The target is a thioredoxin family protein from an unclassified Sulfurimonas.

Target sequence: MNKLLWLLLPLLADAVDWRSWEQGKAEAHESGRNILAALVRDDCHYCHDMEQAVFNDGAMSRWVEGCFVPVKINLSKRDVPFKARVPMTPTFVILQPDGSIIKTVPGSWNREDFTALTASACTKE

Starting nanobody, numbered sequentially along the chain: EVQLLESGGGLVQPGGSLRLSCAASGRTLSSYSVAWFRQAPGKERELVSEIDLDGNIYYADSVKGRFTISRDNSKNTLYLQMNSLKPEDTAVYYCNALRVSGGRMYDYWGQGTLVTVSS

Structure prediction before any mutation:
């Protein structure tokens, strides 16, 4: 198998490729996609459950990557880098490339509900 | 299905103290993220302090060291102790309780209590 085929395998992976906040801001600026920031903690059972049920699903991960620049921010390791309410973990914050907040979605959701709650902020390209 | 009733607002001089209470009925607050918001005339509502679902406490920078949030689950009541009050703290203060369960968001607000800090 050639090296291009091996490089394409990560792009076809069945999971969201979470960026750092700094990487995600740069990518959002370049692509024009909104940022989907997942605010999580190390000891968050609901964060783990949602990762397995939602963000490790192949179709769902491709939808997320097409609509947003996905960013994970671990609040066990750093403070929120923007002014947002974090009433629970996980909490999802959708930001424009300029950093302005469009929407906050607290809680853990199944695939269908997460899609419905975030689809209006999708900037497909 | 949760009702929130704030009390303890009033007129106070700069440097004074007030304690706000938010009595909940219908369901216990123990399964909710609970918060105090405030809205000054001509301004947007802002988060003052919060006890999140994991028990972590947040304070807005403008109130850190002066305000203390607490919760008494046996009385189903949220409190905000406000010390060293400034004219800038003048606002209507709102209690909030938030829970996500069973594919639904439950977001409850009180009617507010007015705090006026003026000489």

All structures and effects on binding described here are computed, not measured.

The first mutant combines N56Y in the binder's CDR2 with L98V in CDR3. N56 only grazes target R41, while L98 rests on target P87, M88 and P106. The pair is predicted to be beneficial and becomes the working design. In a shifted pose, Y56 lies against target R41 and hydrogen-bonds to target D43, V98 meets target R85 and P87, and binder S33 gains hydrogen bonds to R85. Either replacement could drive the gain.

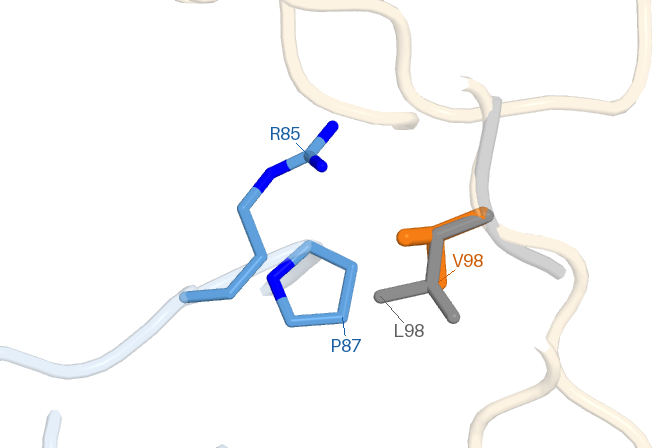
L98V beside target R85 and P87, with the old binder laid onto the new pose, the old side chain gray, the new one orange and target residues blue. Here and below, any dashes link polar atoms that lie close in one sampled model; a bond that most other predictions lack is treated as absent in the text.

Y56W exchanges the tyrosine that contacts target R41 and D43 for a larger aromatic. The predicted effect is neutral, so Y56 stays. Tryptophan lies against both residues without the hydrogen bond, suggesting that the bond is dispensable or that extra packing compensates.

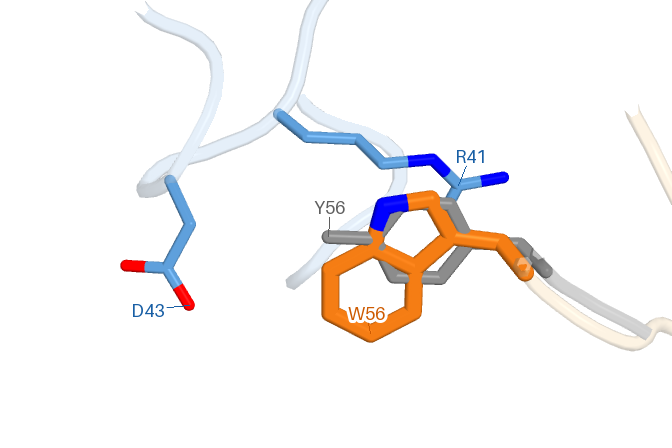
Y56W with target R41 and D43.

D54E and Y56L together alter the aspartate bonded to the backbone of target T89 and the tyrosine against target R41 and D43. This mutant is computed to be unfavorable. E54 scarcely reaches T89, and L56 keeps only the R41 contact. The lost hydrogen bonds are a plausible cause, though neither replacement can be singled out.

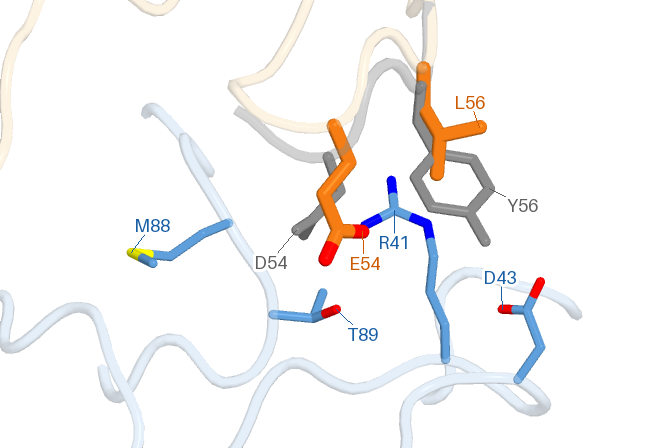
Y56L and D54E near target R41, D43, M88 and T89.

The next mutant pairs S33R in CDR1 with V100I in CDR3. S33 hydrogen-bonds to target R85 and touches target P87, while V100 sits on target P87, M88 and P106. The combination is predicted to be strongly deleterious. No reliable pose emerges. An arginine beside R85 could bring crowding and charge repulsion, but the isoleucine may also contribute.

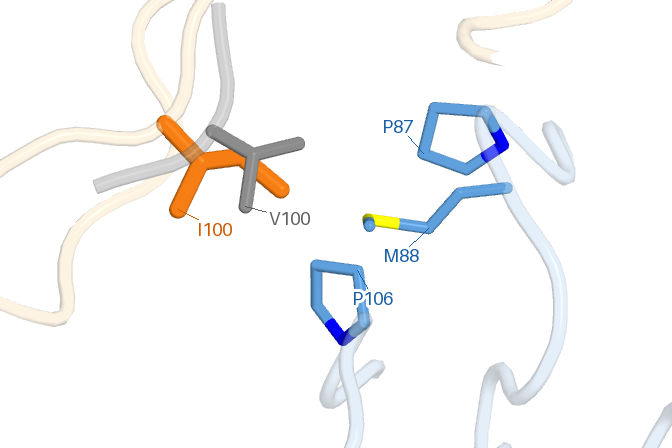
V100I laid onto the earlier design's pose, with target P87, M88 and P106.

V98W puts a large ring where valine contacts target R85 and P87. It is computed to be highly unfavorable. The binder can no longer be placed with confidence, probably because a space that accepts valine or leucine cannot hold tryptophan.

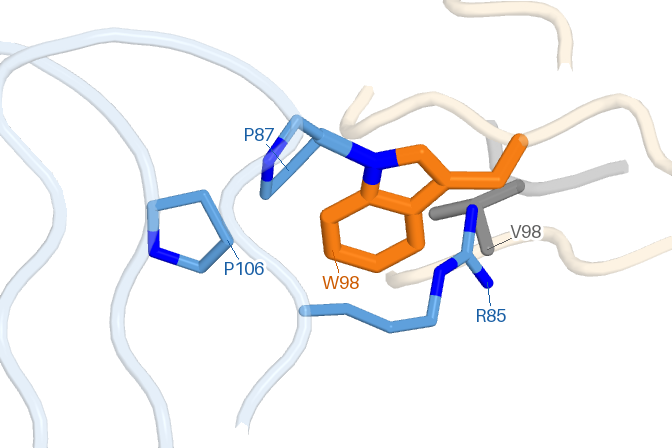
V98W with target R85, P87 and P106.

In CDR1, V34I enlarges a residue that only brushes target R85. The replacement is predicted to be neutral and is not kept. Isoleucine makes the same marginal contact, so the added methyl group appears to offer the interface nothing.

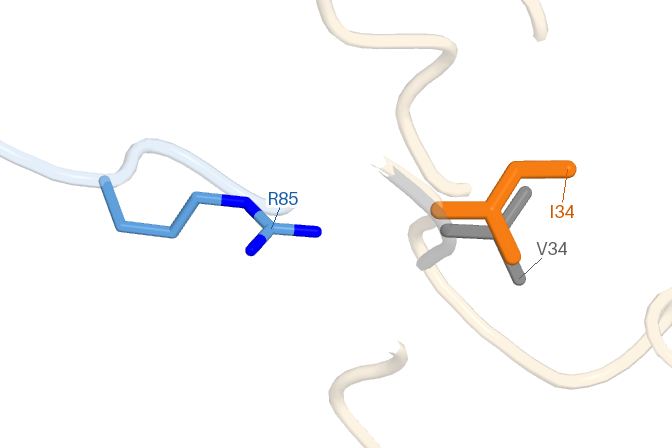
V34I near target R85.

M105H replaces the CDR3 methionine lying across target P87, T104 and P106. The prediction is strongly deleterious, with no dependable pose. A shorter, more polar ring presumably cannot follow this proline-lined surface as flexible methionine does.

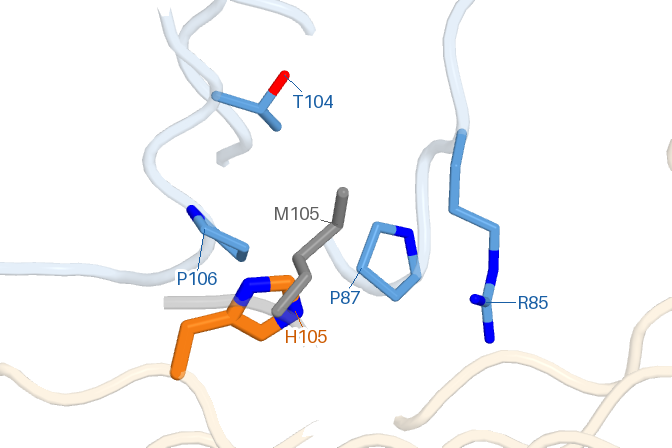
M105H with target R85, P87, T104 and P106.

D54N removes the charge from the residue bonded to the backbone of target T89. Its computed effect is neutral, and D54 remains. Asparagine preserves that bond, adds hydrogen bonding to the T89 side chain and touches target M88. In this background the charge seems unnecessary.

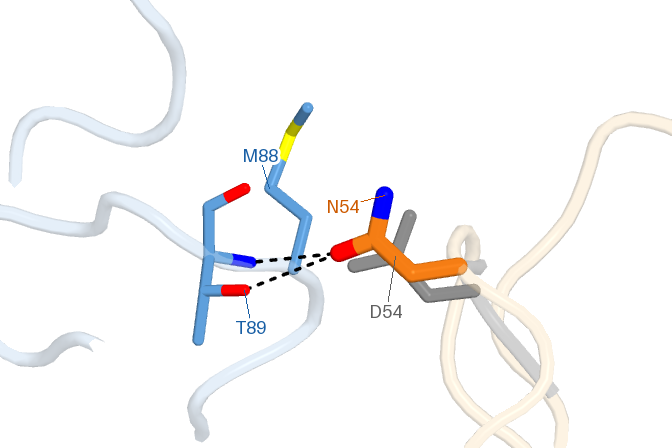
D54N beside target M88 and T89.

D54V and Y56R change the binder's partner for the target T89 backbone and its partner for target R41 and D43. Together they are computed to be very unfavorable. V54 has no stable target contact, and R56 lies against the like-charged R41. Lost hydrogen bonds and repulsion probably both count.

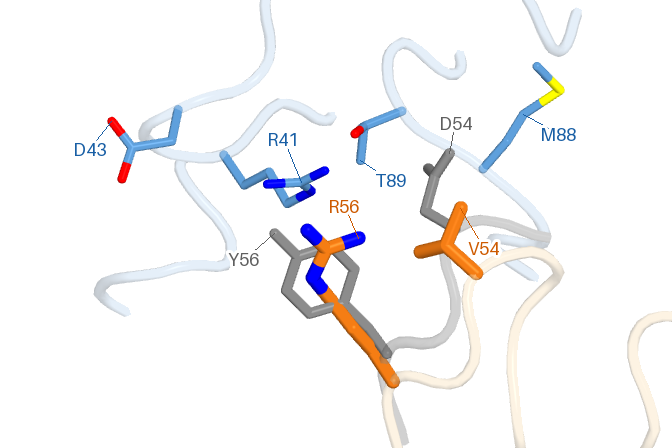
Y56R and D54V near target R41, D43, M88 and T89.

D52M replaces a CDR2 aspartate whose only contact is target P87. Predicted to be beneficial, it joins the working design. Methionine spreads over target V86, P87 and M88, a nonpolar stretch that likely suits it better than a carboxylate. Nearby, binder D54 trades its bond to target T89 for a salt bridge with target R41, binder Y56 loses its bond to target D43, and framework F37 regains contact with target R85.

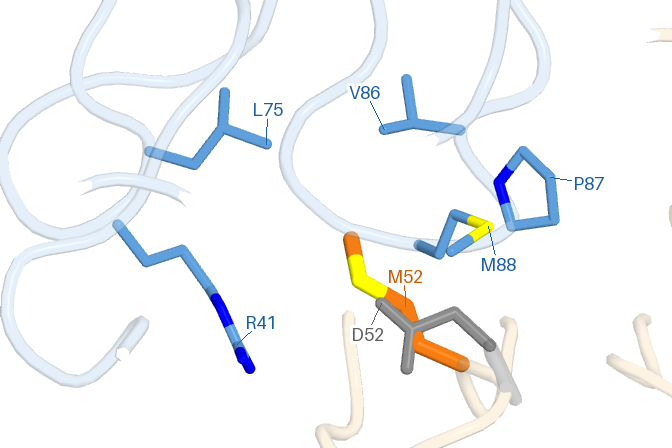
D52M among target R41, L75, V86, P87 and M88.

D54E, now alone, lengthens the side chain salt-bridged to target R41. The result is computed to be unfavorable. Glutamate keeps the bridge, touches target M88 and hydrogen-bonds to target T89, while binder L53 loses its packing against target P87. That loss may matter, but the contacts do not clearly explain the outcome.

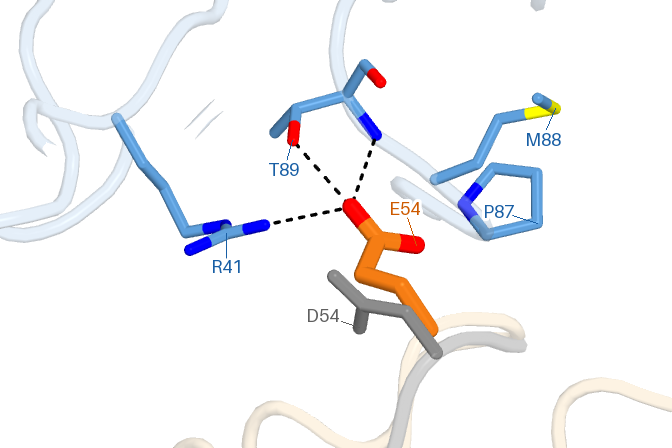
D54E with target R41, P87, M88 and T89.

S33F and D54Y put aromatics in place of the serine against target R85 and P87 and the aspartate paired with target R41. This mutant is predicted to be severely deleterious and yields no trustworthy pose. Bulk or lost polar interactions at either position could be responsible.

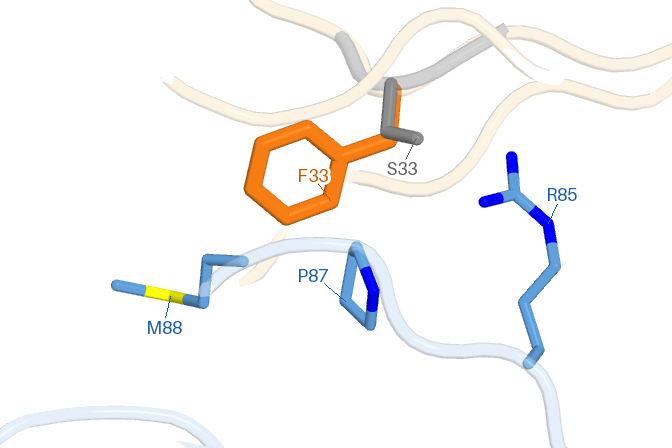
S33F laid onto the earlier design's pose, with target R85, P87 and M88.

S33L and V98D change two binder residues that both contact target R85 and P87. The pair is computed to be highly unfavorable, and the binding geometry is left uncertain. Leucine may crowd the serine's site, and aspartate may be costly to bury against proline, but their effects cannot be separated.

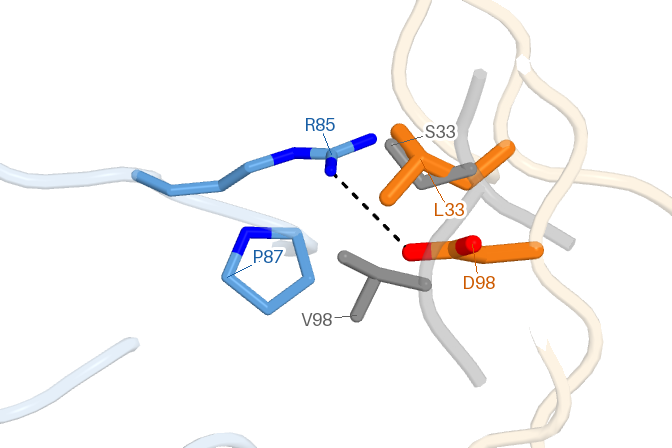
S33L and V98D beside target R85 and P87.

Y58R replaces a CDR2 tyrosine that just reaches target D79. It is predicted to be beneficial and is carried into the working design. Arginine makes only glancing contacts with target L75, D79, V80, A84 and V86. However, binder A35 now meets target R85, and binder E50 rests on target V86 and hydrogen-bonds to its backbone. The gain may come from this closer seating, perhaps helped by attraction to D79.

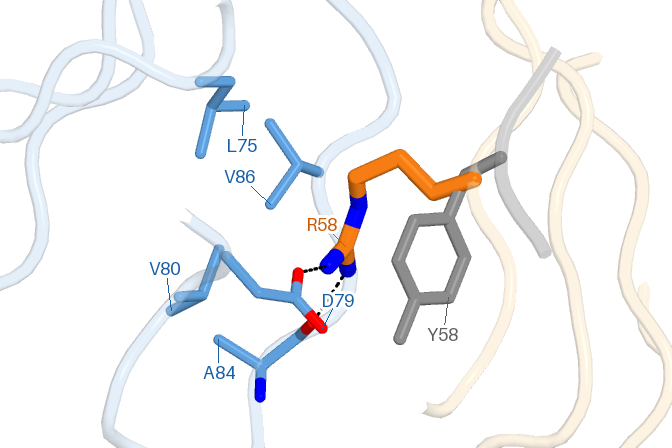
Y58R among target L75, D79, V80, A84 and V86.

M52F is next combined with V100Y. M52 by now touches target R41 and V86 through T89, and V100 contacts target P87, M88 and P106. The computed effect is strongly unfavorable. F52 retains only V86, P87 and M88, Y100 retains only P106, and the new contacts of binder A35 and E50 disappear. One or both rings probably prevent close seating.

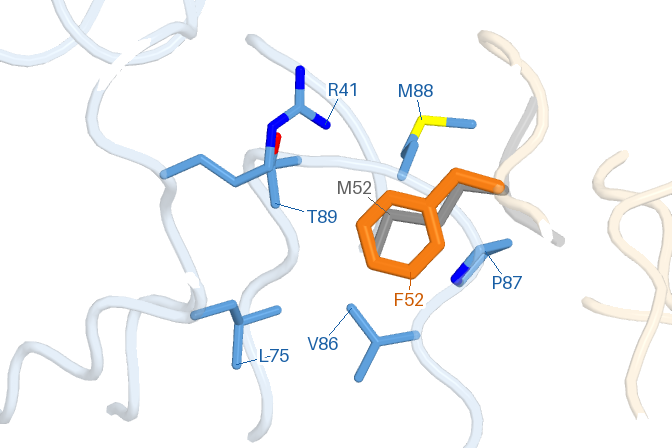
M52F with target R41, L75 and V86 through T89.

M52E puts a charge in place of the same methionine, which spans target R41 and V86 through T89. This is predicted to be very deleterious. Glutamate forms a salt bridge with R41 but otherwise touches only P87, and binder D54 loses its own bridge. The mutant seems to give up nonpolar packing merely to relocate an ion pair.

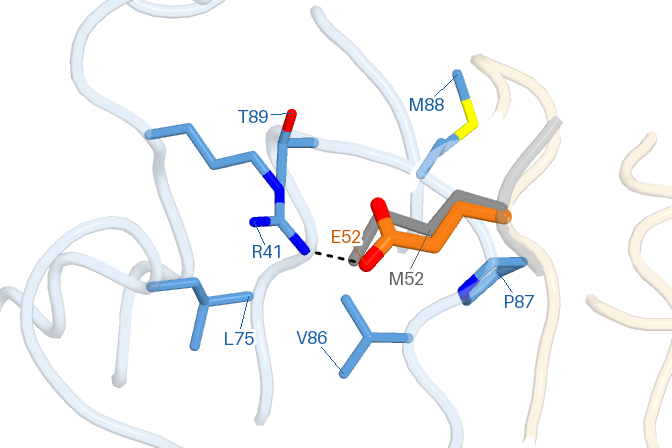
M52E near target R41, L75 and V86 through T89.

S33E introduces an acid where serine hydrogen-bonds to target R85 and touches target P87. It is computed to be highly unfavorable. Glutamate makes a salt bridge with R85, but the backbone hydrogen bond goes, and binder A35, E50 and V98 lose packing against target R85, V86 and P87, respectively. Close fit appears to outweigh charge pairing here.

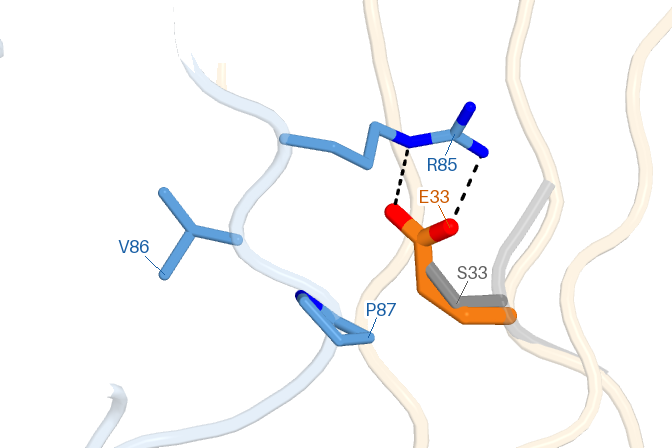
S33E beside target R85, V86 and P87.

The best design overall carries D52M, N56Y, Y58R and L98V. It has a confidently modelled interface and is computed to be far more favorable than the start.

Final sequence: EVQLLESGGGLVQPGGSLRLSCAASGRTLSSYSVAWFRQAPGKERELVSEIMLDGYIRYADSVKGRFTISRDNSKNTLYLQMNSLKPEDTAVYYCNAVRVSGGRMYDYWGQGTLVTVSS

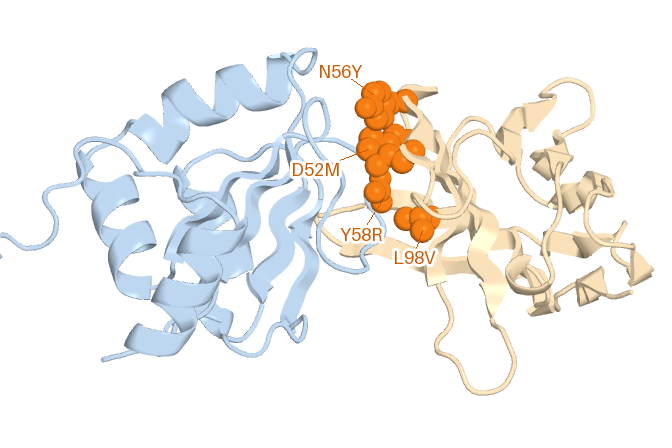
The whole final complex, with the target pale blue, the binder pale orange and side chains that differ from the start as orange spheres.

The predictions favor a binder that fits closely around the target loop from R85 to T89. Target R85 is held by a salt bridge from binder E50, hydrogen bonds from binder S33 and N96, and packing from binder A35, F37 and V98. Binder L53 pairs backbone to backbone with target P87. The nonpolar surface around target V86, P87, M88 and P106 is best served by flexible methionines at binder positions 52 and 105 and compact valines at 98 and 100. Toward the edge, the preferred binder residues are a short aspartate at 54 and an aromatic at 56, both facing target R41, and arginine at 58 near target D79.

The predictions argue against enlarging binder S33, placing tryptophan at 98, lengthening 54 to glutamate, or making 52 or 105 polar. Rings at 52 and 100 and a positive charge at 56 are also suspect, though tested only in paired replacements. Added salt bridges and hydrogen bonds are not favored when they cost packing on the target's central loop.